Scientist: The starting design is an antibody Fv against a helix-turn-helix transcriptional regulator from Burkholderiaceae.

The target sequence is: MLLRKAFGLSVSSERKARNLTQAELAELANVHLSALSALERGLRPANMDTMETVSKALGVPLSILFRRAEDLLETNPSR

The starting Fv is: VH: DVQLKQSGSSLVQPSQSLSVTCTVSGFSLTSYYFHWVRQSPGKGLEWLGVILKQGFTKYNAAFISRLSITKDNSKSQVFFKMNSLQARDTAIYYCARDDGSTISPLILHYWGQGTSVTVSS VL: DIQVTQTPSSLSASLGGKVTITCKTSQDFYNHVAWYQHKPGKGPRLLIHYGNNLEPGIPSRFSGSGSGRDYSFSISNLEPEDIATYYCLQAGPYKTFGGGTKLEIK

Predicted structure:
Amino acid sequence: MLLRKAFGLSVSSERKARNLTQAELAELANVHLSALSALERGLRPANMDTMETVSKALGVPLSILFRRAEDLLETNPSR
Amino acid sequence: DVQLKQSGSSLVQPSQSLSVTCTVSGFSLTSYYFHWVRQSPGKGLEWLGVILKQGFTKYNAAFISRLSITKDNSKSQVFFKMNSLQARDTAIYYCARDDGSTISPLILHYWGQGTSVTVSS
Amino acid sequence: DIQVTQTPSSLSASLGGKVTITCKTSQDFYNHVAWYQHKPGKGPRLLIHYGNNLEPGIPSRFSGSGSGRDYSFSISNLEPEDIATYYCLQAGPYKTFGGGTKLEIK
């Protein structure tokens, strides 16, 4: 599993735990819905500014989102 | 100059509806979210719901079946409606601006003056 | 749903003393916890946001601390104006208040 996929899953998990749709989180983070969808699916690299705004909109520190992503990589290793 | 001005106090009969209008000034309604919070003698402060910038709403699960928050950006007004009021709904109802523009949903600096609602027999 | 447990529900203390109120959340909100003062006939007043950030114009005798699921709020050098009900708030996208703490000064 690539890191961007694991990060996207971490974001998706925290969003769902907060009972937020992608459209609602996109508004909270001031990003386009298509950009959030691509981020959660790991389809393209996200820039650090987008990661920061999504982190703040969720109320989850970016370090914690990455820690959870790294935990996923440890249980689903590839390359 | 940021102001939130609520409609006046109400006396409501059991099973009837409450409507409260929050009129804002000093800023654009489209730039912020708005929360409704009530204070009751038995439960203190309770969060009721929020309307987001684009009009998405989220409600406290205990109220979702009887609560509606809407807004009119052209009139700078947020509307609160709650149906089927009972004695336990006697409270002061507040609108509040959330400064969560992307980074700070923690800050409810600006509150309306409150609307006292009494549900009588 | 998110549960916020605030203790004690009331307390009484002497002028010049110190009190501490605790707030426990059912989930980790990563310091997205705020503290409000509420007096009869007035709207709630934000004292502290993000766990420990004192709002402008609030005296430094008010303080907050904590992390994870456990947060504390303290008032030192108690003054008569501090008679109020105090609430913690989980201040994520959805707001959940604690049950409140009535403070009396004897």

How does it sit?

Colleague: Numbering each chain sequentially, heavy Y33, L52 and F56 cover the target helix bearing A23, E24, E27 and L28. Heavy K53 and Q54 make backbone hydrogen bonds to target E27, while heavy K58 forms a salt bridge with target E24. Light P93 and Y94 meet target L20, and light Y30 and H32 lie along target G59 to I64. These structures and all outcomes are model predictions, so experiments might disagree.

Scientist: What does heavy F56Y + light P93R do?

Colleague: The pair is predicted to destabilize the complex greatly. Heavy F56 rests on target A23 and E24, and light P93 on target L20 and L28, but the variant has no reliable placement. Arginine may be unwelcome beside those leucines, though the added hydroxyl could also contribute.

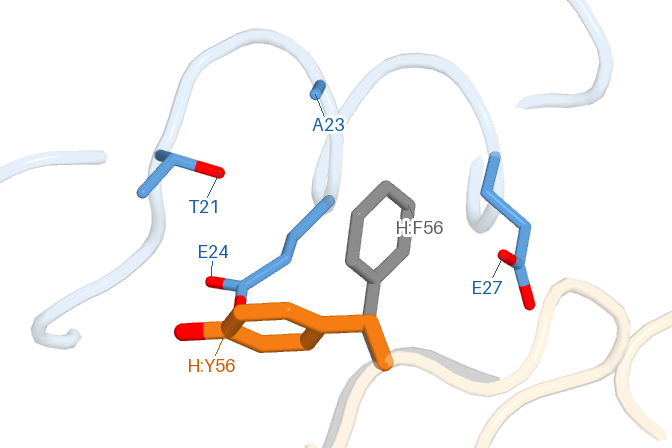
Heavy F56Y overlaid on the earlier pose near target A23, E24 and E27, with the old side chain gray, the new orange and target residues blue. Dashes in these pictures mark polar contacts in a single prediction; a bond that most other predictions lack is treated as absent in the text.

Scientist: And heavy K58E?

Colleague: Predicted affinity falls sharply. The lysine pairs with target E24 and hydrogen bonds to the backbone of target N19. No dependable pose emerges for glutamate, which cannot donate that bond and would presumably repel E24.

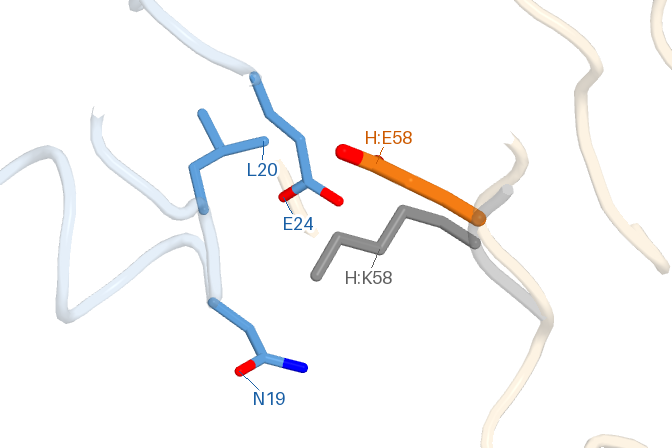
Heavy K58E overlaid on the earlier pose, with target N19, L20 and E24.

Scientist: How about heavy F56L?

Colleague: It is computed to be about neutral, so the starting design remains the current lead. Leucine covers target A23 and E24 as phenylalanine does, although heavy K58 loses its packing against E24. The aromatic ring seems dispensable here.

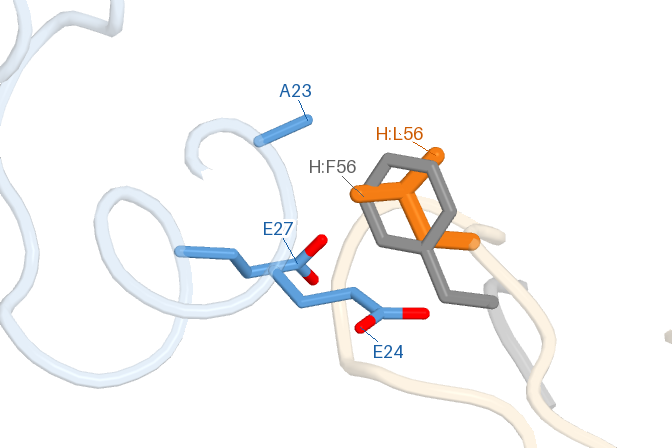
Heavy F56L beside target A23, E24 and E27.

Scientist: What happens with heavy L52R?

Colleague: The calculation strongly disfavors it. Leucine sits against target E27 and L28, whereas the arginine design cannot be placed with confidence. Despite the nearby glutamates, a long, charged side chain probably suits this packing site poorly.

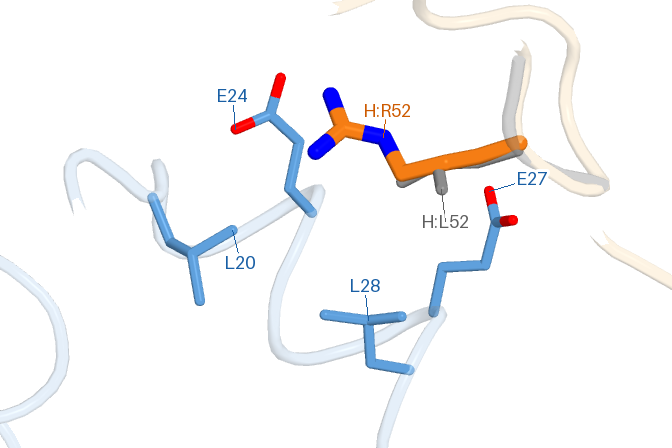
Heavy L52R overlaid on the earlier pose, with target L20, E24, E27 and L28.

Scientist: And heavy Y33F + heavy L52F?

Colleague: This design is predicted to stabilize the complex and becomes the current lead. Heavy F33 keeps target L28 and adds E27, while heavy F52 keeps target E27 and L28 and adds E24. Heavy Q54 gains a hydrogen bond to target E27, though light Y30 loses one to target R68 and heavy K58 packs less on target E24. The rings plausibly cover more of the helix, including the glutamates' nonpolar stems, but neither change can be credited alone.

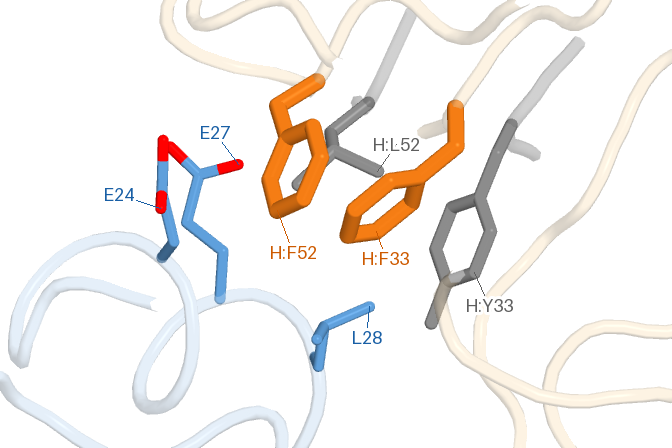
Heavy Y33F + heavy L52F with target E24, E27 and L28.

Scientist: On that background, what does heavy T102Q do?

Colleague: Predicted affinity is essentially unchanged, and the change is not kept. This CDR-H3 threonine touches target T53, while glutamine finds no lasting partner. Heavy K53 gains packing on target E27, so the lost contact may be minor or offset.

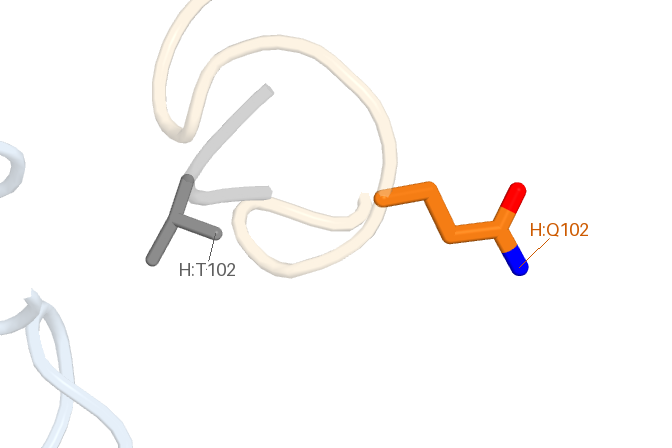
Heavy T102Q, with the old binder overlaid on the new pose.

Scientist: What about heavy K53S?

Colleague: It is computed to be highly unfavorable. The lysine has a backbone hydrogen bond to target E27, and with serine the binding arrangement becomes uncertain. Serine could in principle keep that bond, so the missing positive charge near an acidic helix may be the cause.

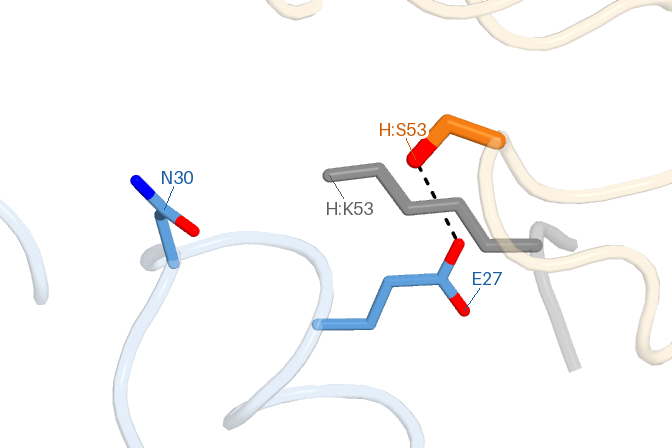
Heavy K53S near target E27 and N30.

Scientist: And heavy K53N?

Colleague: Predicted affinity again falls steeply. There is no trustworthy pose in which to check the bond to target E27. Asparagine is polar but shorter and neutral, suggesting that polarity alone cannot replace lysine.

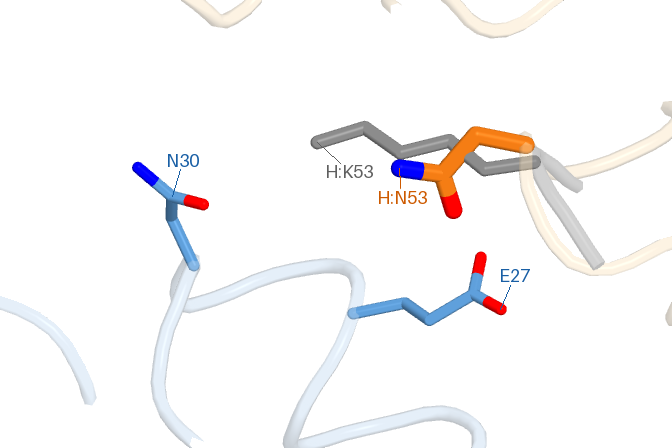
Heavy K53N overlaid on the earlier pose, with target E27 and N30.

Scientist: How does heavy F52I + light Y30I fare?

Colleague: The pair is heavily disfavored by the calculation. Heavy F52 spans target E24, E27 and L28, and light Y30 lies over target V60, P61 and I64. The variant has no convincing placement. Branched isoleucines may fail to reproduce those broad ring surfaces, but their separate effects are unknown.

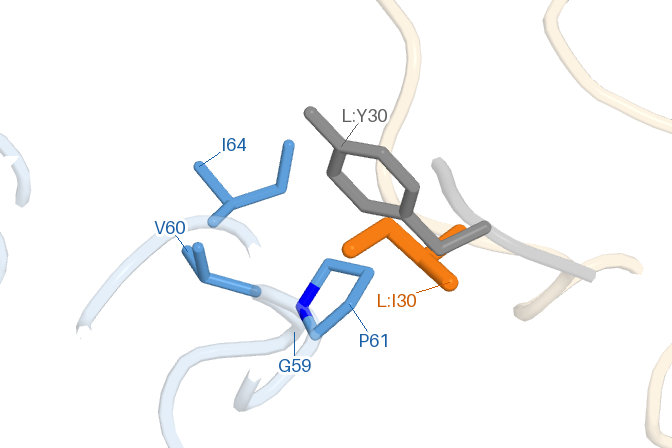
Light Y30I overlaid on the earlier pose, with target G59, V60, P61 and I64.

Scientist: What does light G92Q do?

Colleague: Predicted affinity rises, making this the current lead. The CDR-L3 glycine has no persistent contact, whereas glutamine brushes target R18, A57, L58 and G59. Meanwhile, heavy K53 gains packing on target E27 and heavy F56 loses it. Glutamine may fill space where a target helix ends, though such light contacts explain the gain only partly.

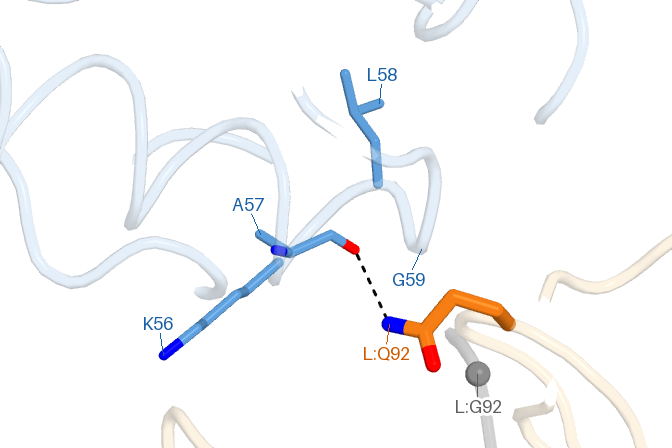
Light G92Q beside target K56, A57, L58 and G59.

Scientist: And next door, light P93I?

Colleague: It is computed to be favorable and is carried into the current lead. Proline at this stage rests on target R18 and L20, while isoleucine only grazes target L28. However, light Q92 gains a hydrogen bond to the backbone of target G59, even as heavy Q54 loses one to target E27. Removing proline's constraint may let the loop position its glutamine better.

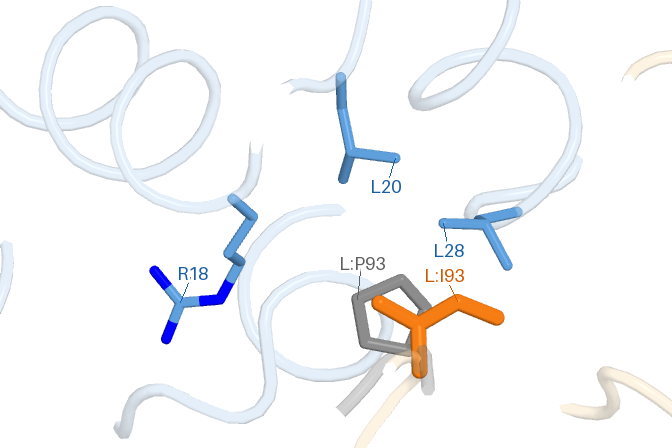
Light P93I with target R18, L20 and L28.

Scientist: What about heavy F52V?

Colleague: That is predicted to destabilize the complex severely. Phenylalanine covers target E24, E27 and L28, but valine scarcely reaches the latter two. Heavy F33 and K53 also lose their hold on target E27, including the lysine's backbone hydrogen bond. The large hydrophobic side chain appears to help seat its neighbors.

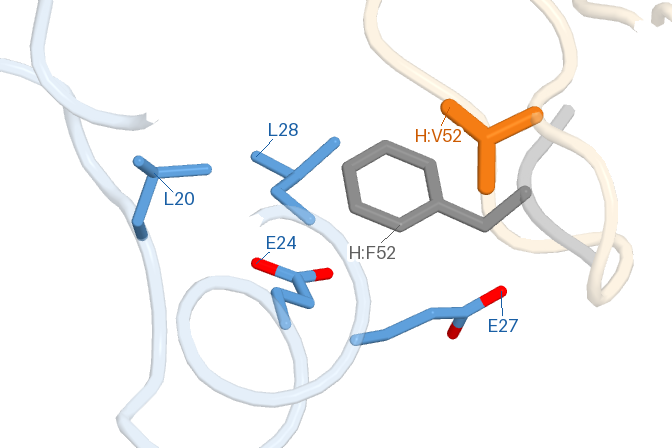
Heavy F52V with target L20, E24, E27 and L28.

Scientist: How does heavy F56D + light Y30H compare?

Colleague: Predicted affinity falls. Heavy D56 gives up target A23 and puts a negative charge beside target E24. Light H30 retains target P61 but loses V60 and I64. New contacts, from heavy F52 to target L20 and from heavy S101 to the backbone of target L28, do not make up the difference. Repulsion, reduced coverage or both could be responsible.

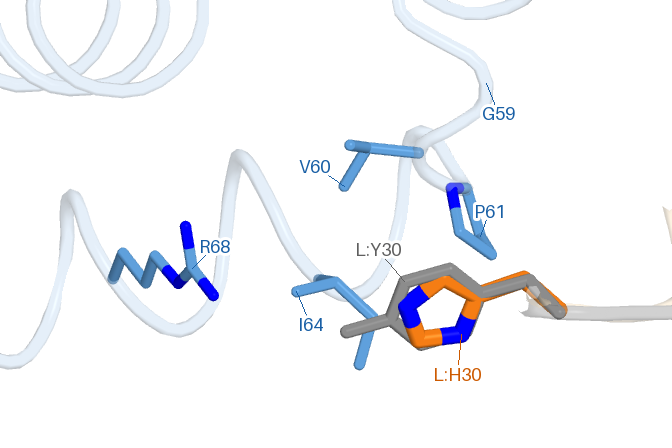
Light Y30H near target V60, P61, I64 and R68.

Scientist: And heavy P105A?

Colleague: The calculation is largely indifferent, so proline stays. It only skims target K56, and alanine makes no consistent contact. Packing appears elsewhere, including heavy T102 on target K56 and heavy I103 on target L28, suggesting that CDR-H3 adjusts without net benefit.

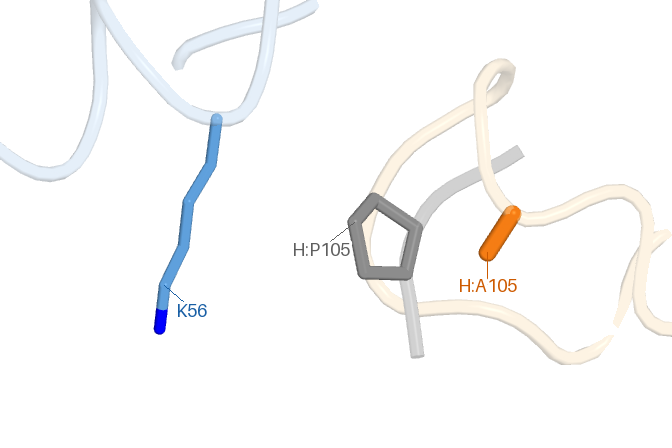
Heavy P105A near target K56.

Scientist: What happens with heavy K53A?

Colleague: A large drop in affinity is predicted. In the current lead, lysine both lies against target E27 and makes the backbone hydrogen bond. Alanine removes its reach and charge, either of which may matter, and leaves the pose unresolved.

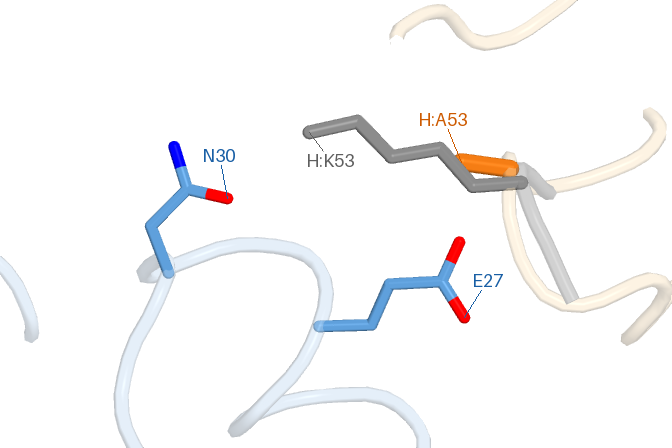
Heavy K53A overlaid on the earlier pose, with target E27 and N30.

Scientist: How about heavy L106F?

Colleague: Predicted affinity holds roughly level, and the current lead stands. Leucine lightly touches target L28 and A57, while phenylalanine settles against A57. Heavy Q54 regains a hydrogen bond to target E27 and light I93 packs against target L28, yet these added contacts bring no clear advantage.

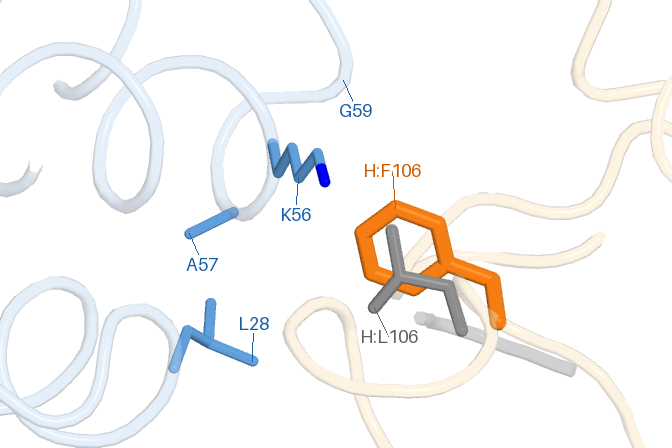
Heavy L106F with target L28, K56, A57 and G59.

Scientist: And heavy K53Y?

Colleague: It is strongly disfavored by the calculation. Tyrosine preserves both the backbone hydrogen bond and the packing with target E27, and heavy F56 gains contact there too, so the contacts do not explain the result. Like serine, asparagine and alanine, however, tyrosine lacks a positive charge, which points toward electrostatics.

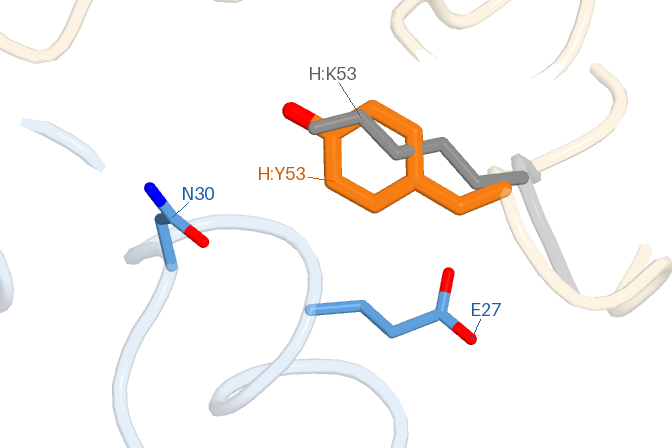
Heavy K53Y near target E27 and N30.

Scientist: Which design comes out best overall?

Colleague: The one carrying heavy Y33F + heavy L52F + light G92Q + light P93I. It is computed to be far more favorable than the start, and its interface is predicted with confidence.

Its sequence is: VH: DVQLKQSGSSLVQPSQSLSVTCTVSGFSLTSYFFHWVRQSPGKGLEWLGVIFKQGFTKYNAAFISRLSITKDNSKSQVFFKMNSLQARDTAIYYCARDDGSTISPLILHYWGQGTSVTVSS VL: DIQVTQTPSSLSASLGGKVTITCKTSQDFYNHVAWYQHKPGKGPRLLIHYGNNLEPGIPSRFSGSGSGRDYSFSISNLEPEDIATYYCLQAQIYKTFGGGTKLEIK

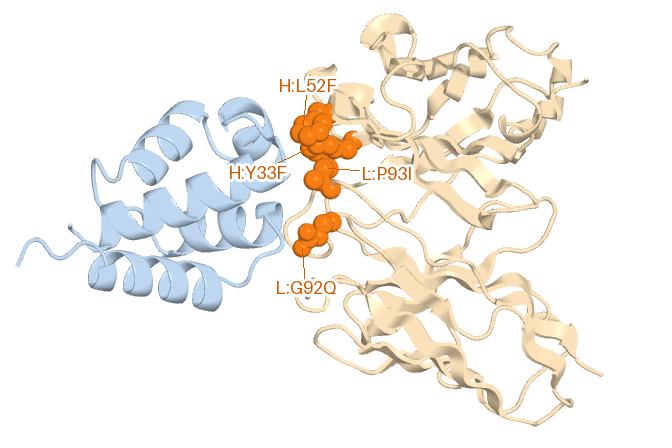
The whole final complex, with the target pale blue, the binder pale orange and side chains that differ from the start as orange spheres.

Scientist: So what does this target want from a binder?

Colleague: The predictions favor hydrophobic coverage of the target helix from A23 to L28, flanked by positive charge. That means phenylalanines at heavy 33 and 52, favored as a pair, and phenylalanine or leucine at heavy 56. Lysines at heavy 53 and 58 face target E27 and E24 respectively, with heavy Q54 adding a backbone hydrogen bond to E27.

On the light chain, they favor glutamine at 92, reaching the backbone of target G59, with isoleucine at 93. Light Y30 covers target V60, P61 and I64, although its replacements appear only in paired changes. The changes at heavy 102, 105 and 106 make little difference.

The calculations argue against acidic residues near target E24, neutral replacements for heavy K53, and a small or charged side chain at heavy 52.